Researcher: The target is a HigA family addiction module antitoxin from Xanthocytophaga, possibly just one domain of it, and the binder is a 92-residue minibinder.

Target sequence: MQKMTIHPGLIIKSYLTQGQISSSFAAQKMGMHASQFCDILNGKRDLNSRVALLLEQEFGYSARELMHLQAEYDLEKERSLLTKQGLLP

Starting design: MEKAKKRLKKLLKFLEENPMDEEERKNKLYSSMADNILEMIKENPEELEETRKILIKLFKKGFKEEDLPFYKENFEFIFDFNLSLFEKFKKQ

Predicted complex (target, then binder):
């Protein structure tokens, strides 16, 4: 079982950095506000499938892999909360 | 190595002086970790295992006890991911 607590925004940021693409340029290409995109990169906003598909369209990053990371992040975060509340072991 | 230590020290001081929710704090720490991993891989591509040993020990001190059960696995994921990215873009 994987204990992943890494927000996919960190992965997206690494992709952009390696490709020498600024976050503002990426947001512009994706047609979204730079502040909203930066919130995703910094883990303040969830990645949704719309943004994941735009990233795949514009830069070739696998939307499936990114959404999988978001799902694992959500599950582990919620598992921790439910365990603290006594609703899971 | 000294660059990573100085950056972490500076980040920890910033986090202490600027309270934020725990999720945001953790994301900033992992983001700094990823940046430093990538930089050290680029600078020392022939010393990957030494780089791994140094950075996993260094960044551990930034995390609270409640986050330590996730730390090693998260570090290894971030390290391996950045290594695979470095290899991919080196060929391009």
């Amino acid at each position: 079982m994987q204990k992943m607590t890494i927000h996919p925004g960190l992965i997206i940021k690494s992709y952009l950095t390696q490709g020498q693409i600024s976050s503002s340029f990426a947001a512009q290409k994706m047609g979204m506000h730079a502040s909203q995109f930066c919130d995703i990169l910094n883990g303040k906003r969830d990645l949704n499938s719309r943004v994941a598909l735009l990233l795949e369209q514009e830069f070739g990053y696998s939307a499936r892999e990114l959404m999988h990371l978001q799902a694992e992040y959500d599950l582990e975060k919620e598992r921790s909360l439910l365990t603290k509340q006594g609703l899971l072991p | 190595m000294e660059k990573a230590k100085k950056r972490l020290k500076k980040l920890l001081k910033f986090l202490e002086e600027n309270p934020m929710d725990e999720e945001e704090r953790k994301n900033k720490l992992y983001s700094s970790m990823a940046d430093n991993i990538l930089e050290m891989i680029k600078e020392n591509p022939e010393e990957l295992e030494e780089t791994r040993k140094i950075l996993i020990k260094l960044f551990k001190k930034g995390f609270k006890e409640e986050d330590l059960p996730f730390y090693k696995e998260n570090f290894e994921f971030i390290f391996d991911f950045n290594l695979s990215l470095f290899e991919k873009f080196k060929k391009q």

How does it sit?

Modeller: The structures and outcomes here are all model predictions, untested by experiment. The binder docks through its second and fourth helices. On helix 2, Y30, A34 and L38 rest against target I6, L10 and Q18 respectively, while N27 hydrogen-bonds to the backbone of target G43 and S31 to target K13. On helix 4, N74 hydrogen-bonds to target T5, and F77, I78, F81, L85 and F89 form a hydrophobic stripe along the target from M4 to G19.

Researcher: Does binding rise after Y30Q and S31E, on binder helix 2?

Modeller: No, it is predicted to fall sharply. The ring against target I6 and the serine that bonds to target K13 are both replaced, and no reliable pose emerges. Glutamate could in principle pair with lysine, but that does not rescue this variant. Either replacement could be responsible.

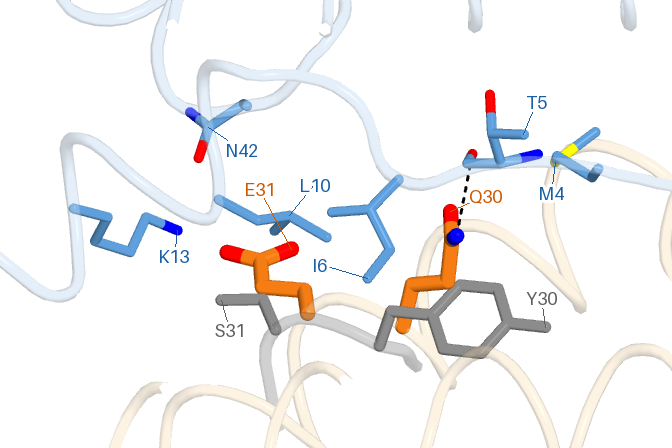
Y30Q and S31E near target I6, L10 and K13, with old side chains gray, new ones orange and target residues blue. Each close-up shows one of several predicted models, with close polar atoms joined by dashes; the text goes by what most predictions agree on, which may be fewer bonds.

Researcher: Is F70W, in a binder loop, an upgrade?

Modeller: No, a large predicted downgrade. F70 lies against target K3, and with tryptophan the docking becomes uncertain. The larger ring may not fit there.

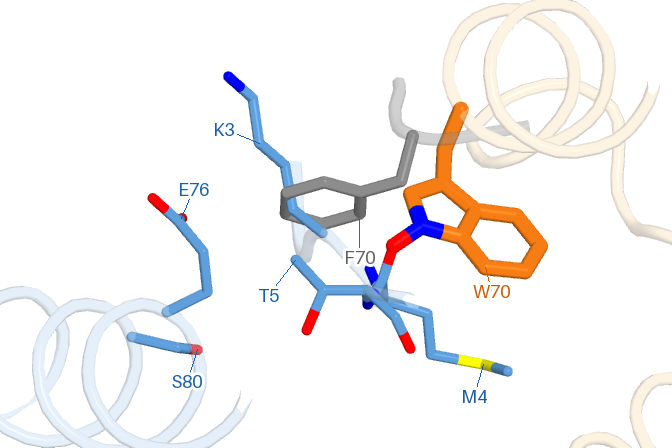
F70W with target K3, M4 and T5.

Researcher: Should F89A, near the end of binder helix 4, be avoided?

Modeller: Not necessarily; it looks neutral in the prediction. F89 covers target Q18 and G19, whereas alanine only grazes Q18, and binder L38 also loses its contact with Q18. This ring therefore seems dispensable, but with no gain the starting design stays the running best.

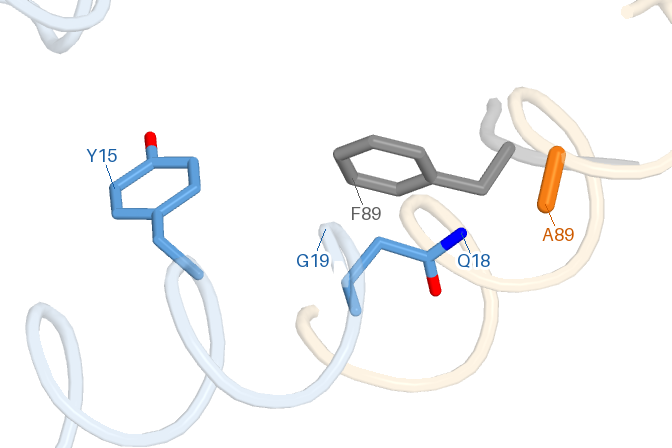
F89A with target Y15, Q18 and G19.

Researcher: Could Y71S in a binder loop, with F81Y on helix 4, boost binding?

Modeller: Yes, a large boost is predicted. F81 lies against target I11, S14 and Y15. Tyrosine keeps the I11 and S14 contacts and adds a hydrogen bond to the I11 backbone, plausibly anchoring the ring. Y71 has no steady target contact, and S71 just brushes target M4. Binder N82 and the F86 backbone gain hydrogen bonds to target Q18, while binder F70 leaves target K3. The credit cannot be divided, and both replacements carry forward in the new running best.

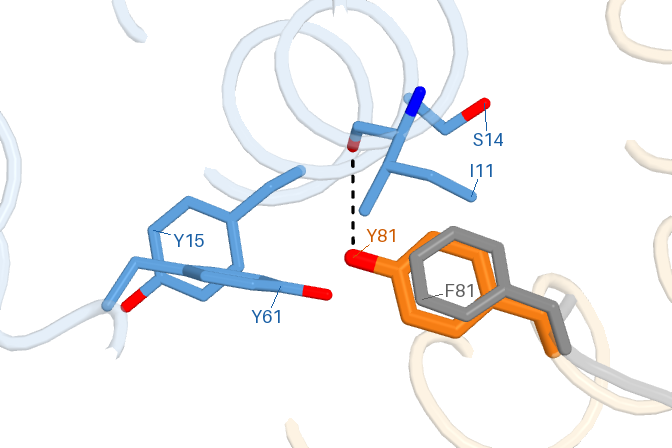
F81Y with target I11, S14, Y15 and Y61.

Researcher: Does L85E, on binder helix 4, improve or worsen binding?

Modeller: It worsens predicted binding greatly. L85 nestles against target S14, Y15 and Q18, and the glutamate variant has no dependable pose. Covering a charge there without a positive partner is probably costly.

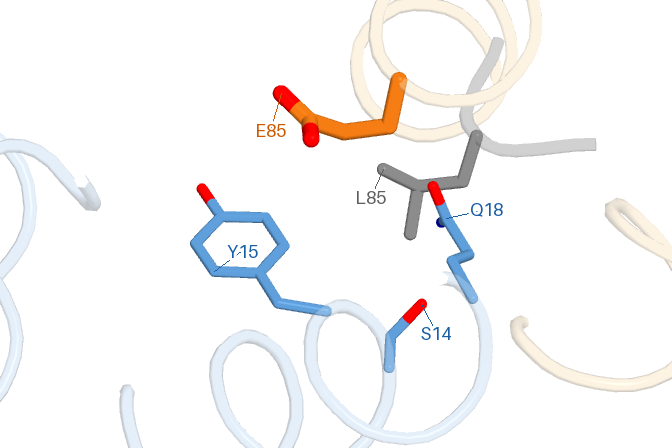
L85E with target S14, Y15 and Q18.

Researcher: If N27F, on binder helix 2, were built, would it beat the running best?

Modeller: Most likely, yes; predicted binding improves. N27 hydrogen-bonds to target Y73 and the G43 backbone. Phenylalanine gives up those bonds but settles against target H7, L10, L41, N42 and G43, suggesting that covering this patch is worth more. Binder N74 gains a bond to the target T5 backbone and binder F77 reaches target Q2, while binder E23 loses its contact with target Y73 and its salt bridge to target K77. N27F joins the running best.

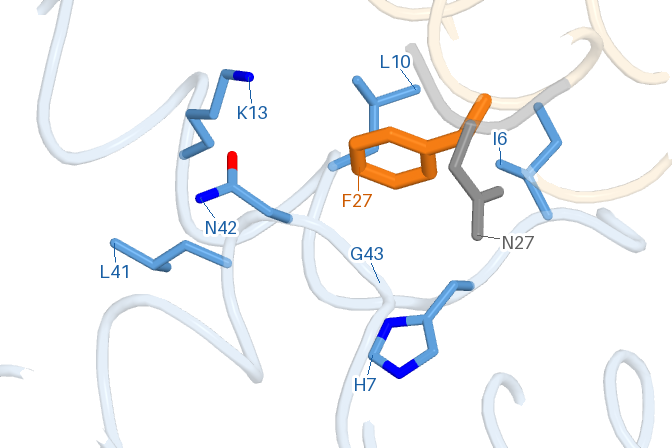
N27F with target H7, L10, L41, N42 and G43.

Researcher: Does binding rise after K26Q, next door?

Modeller: No, the model has it falling steeply. K26 has no steady target contact, and glutamine only skims target M4. Elsewhere, binder E23 regains its salt bridge to target K77, but binder E22 loses one to target K84, and the new N74 and F77 contacts disappear. The effect seems indirect, as the contacts at position 26 do not explain it.

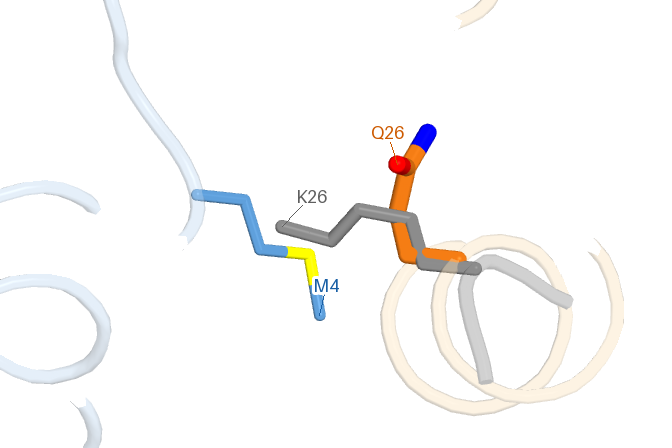
K26Q with target M4.

Researcher: Is Y30Q with E65L, on binder helix 3, an upgrade?

Modeller: No, a major downgrade in the prediction. Q30 trades the ring's contact with target I6 for a hydrogen bond to the target T5 backbone, and binder F77 gains target I6 but loses Q2. Neither residue at binder position 65 steadily touches the target. Losing the ring is a plausible cause, though E65L could affect the binder's fold.

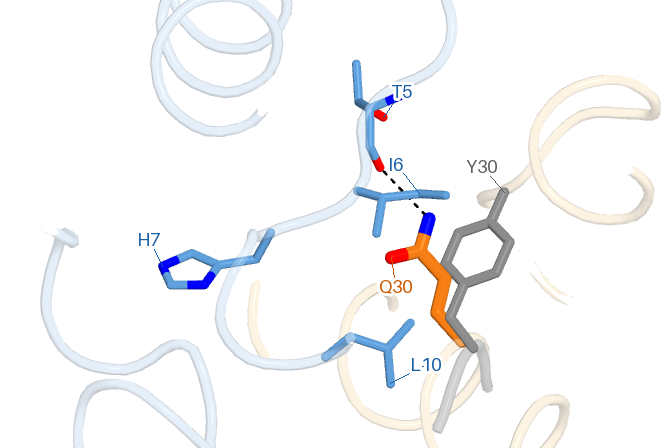
Y30Q with target T5, I6, H7 and L10.

Researcher: Should L38A on binder helix 2, with I78Y on helix 4, be avoided?

Modeller: Yes, predicted binding drops heavily. L38 meets target Q18, I78 meets target I6 and L10, and the variant finds no convincing placement. Alanine may leave a gap, or tyrosine may crowd the hydrophobic patch; the pair cannot tell us which.

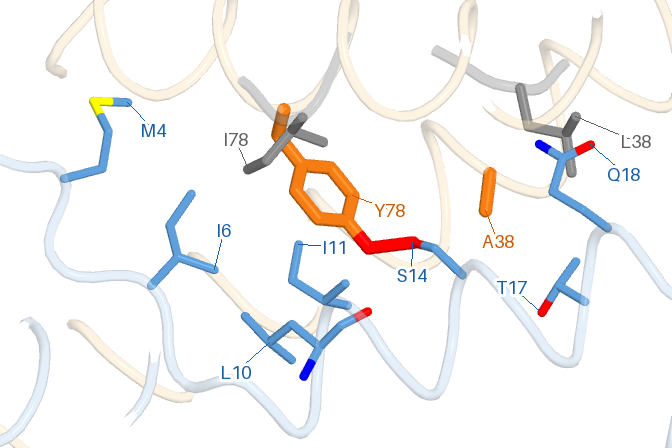
I78Y and L38A with target I6, L10 and Q18.

Researcher: Could L38Q alone boost binding?

Modeller: No, it is expected to reduce binding greatly. The leucine against target Q18 becomes polar, and the pose turns uncertain. Since losing that contact costs little in the F89A variant, leucine may also matter for supporting the binder's own helices.

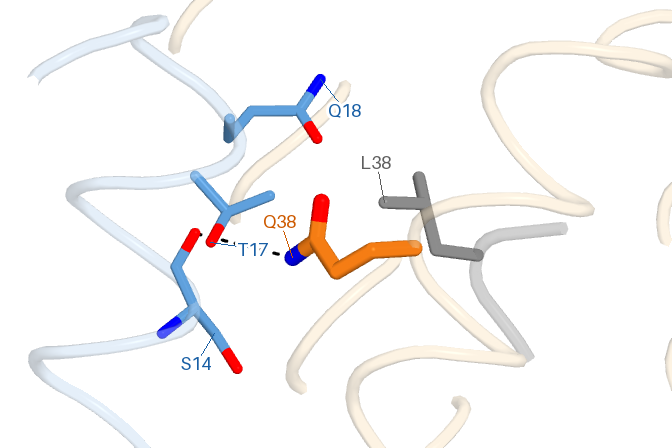
L38Q with target S14, T17 and Q18.

Researcher: Does S31D with F86Y, on binder helices 2 and 4, improve or worsen binding?

Modeller: It worsens it considerably, as modelled. D31 swaps serine's hydrogen bond to target K13 for a salt bridge and touches target L10. Y86 keeps the backbone bond to target Q18. Those contacts look reasonable, but the changes seen elsewhere with K26Q recur around binder E22, E23, N74 and F77. Neither replacement can be singled out.

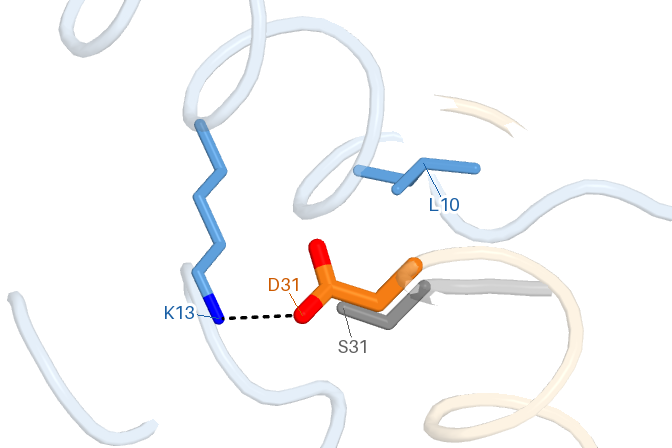
S31D with target L10 and K13.

Researcher: Would an A34V variant, changed on binder helix 2, beat the running best?

Modeller: Probably not; it is predicted to fall far short. A34 lightly touches target L10 and S14, and valine leaves no trustworthy pose. Its branched side chain may need more room than exists, and it also suits helices less well.

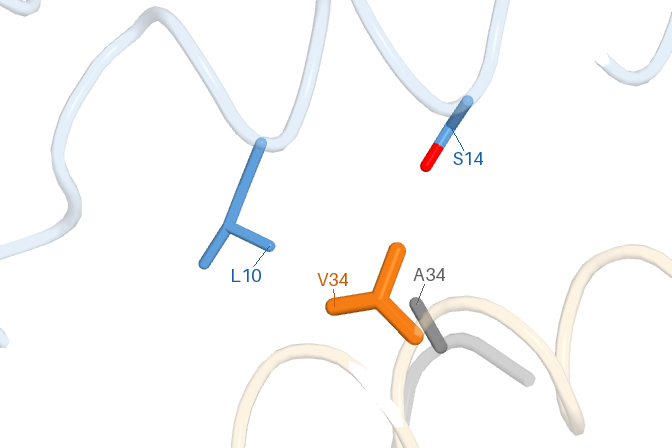
A34V with target L10 and S14.

Researcher: Does binding rise when A34V and L38Q are combined?

Modeller: No, predicted binding falls a long way. The alanine by target L10 and S14 and the leucine by target Q18 are both gone, and the docking is again unresolved. Each replacement is damaging alone, and neither compensates for the other.

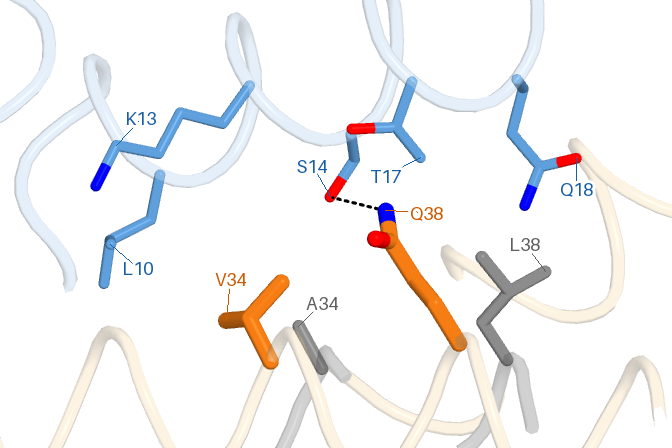
L38Q and A34V with target L10, S14 and Q18.

Researcher: Is Y30Q with L38Q an upgrade?

Modeller: No, a substantial computed downgrade. Q30 leaves target I6 and bonds to the T5 backbone, while Q38 stays against target Q18 and bonds to S14. Binder F77 gains target I6 and binder K88 gains target Y15, but binder F27 loses target L10, and the N74 backbone bond to target T5 and F77 contact with target Q2 go. The new hydrogen bonds apparently cannot repay the losses.

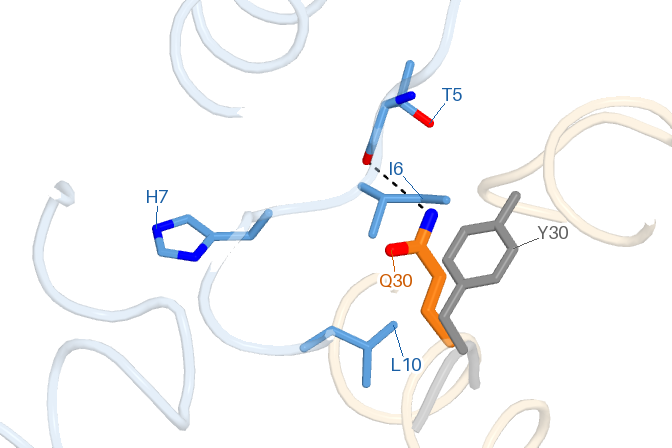
Y30Q with target T5, I6, H7 and L10.

Researcher: Should L15F, on binder helix 1, be avoided in combination with L38Q?

Modeller: Yes, expected binding drops sharply. Binder L15 has no steady target contact, L38 meets target Q18, and the variant has no credible pose. L38Q alone does the same, so this says little about L15F.

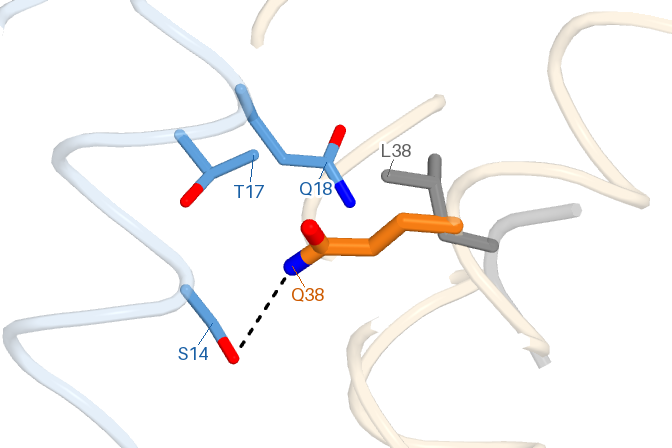
L38Q with target S14, T17 and Q18.

Researcher: Could L12K, on binder helix 1, boost binding together with F86Y?

Modeller: No, a large reduction is predicted. Binder position 12 has no steady target contact before or after. F86's backbone bond to target Q18 dwindles to a glancing touch with tyrosine. Binder E22, E23 and N74 also lose links to target K84, K77 and the T5 backbone. Lysine might disturb the fold, but F86Y appears in two poor variants, so the cause is unresolved.

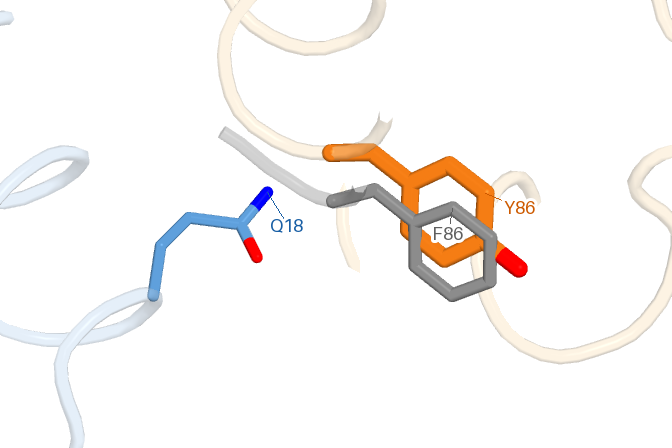
F86Y with target Q18.

Researcher: Does K26Q with Y30Q improve or worsen binding?

Modeller: It worsens modelled binding markedly. Q26 brushes target M1 and Q2, where lysine has no steady contact, and Q30 rests on target L10 instead of I6. The pose shifts: binder E23 pairs with target K77, but binder E22 loses target K84 and binder N74 loses its hydrogen bonds to target T5. K26Q is harmful alone, so Y30Q's share is unclear.

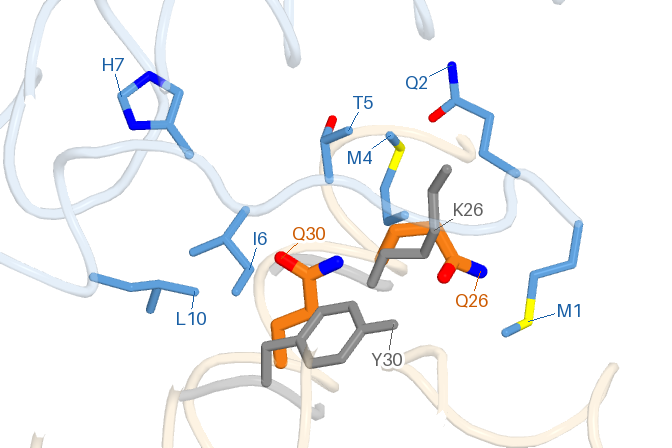
Y30Q and K26Q with target M1, Q2, I6 and L10.

Researcher: Which design comes out best overall?

Modeller: The one carrying N27F, Y71S and F81Y. It is predicted to bind far better than the start, with a confidently modelled interface.

Final design: MEKAKKRLKKLLKFLEENPMDEEERKFKLYSSMADNILEMIKENPEELEETRKILIKLFKKGFKEEDLPFSKENFEFIFDYNLSLFEKFKKQ

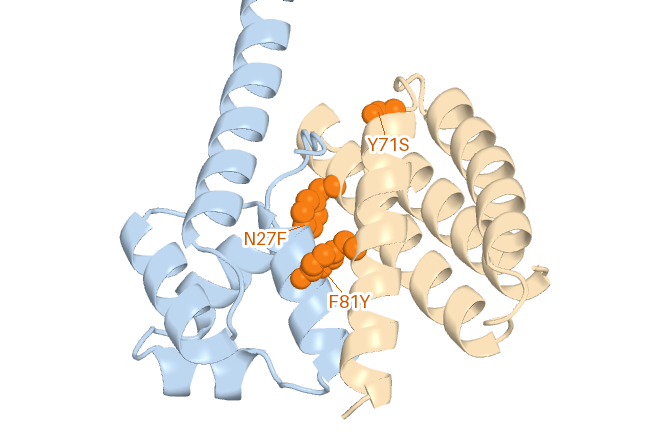
The whole final complex, with the target pale blue, the binder pale orange and side chains that differ from the start as orange spheres.

Researcher: What does this target want from a binder?

Modeller: The predictions favor hydrophobic coverage from two helices, edged with hydrogen bonds. On binder helix 2, that means phenylalanine at 27 against target H7, L10 and L41 to G43, a small alanine at 34 and leucine at 38. Y30 over target I6 and S31 by target K13 also look worth keeping, though neither is changed alone.

On binder helix 4, the favored design has F77 and I78 over the patch around target M4, I6, L10 and I11, and nonpolar L85 against target S14, Y15 and Q18. Tyrosine at 81, introduced together with S71, bonds to the target I11 backbone, while binder N74 and N82 bond to target T5 and Q18. The ring at binder position 89 seems optional, at least in the starting design.

The predictions argue against extra bulk at binder positions 34 and 70, glutamate at 85, and glutamine at 26 or 38. They also caution against trusting a new hydrogen bond or salt bridge by itself, since several variants gain one and still fare much worse.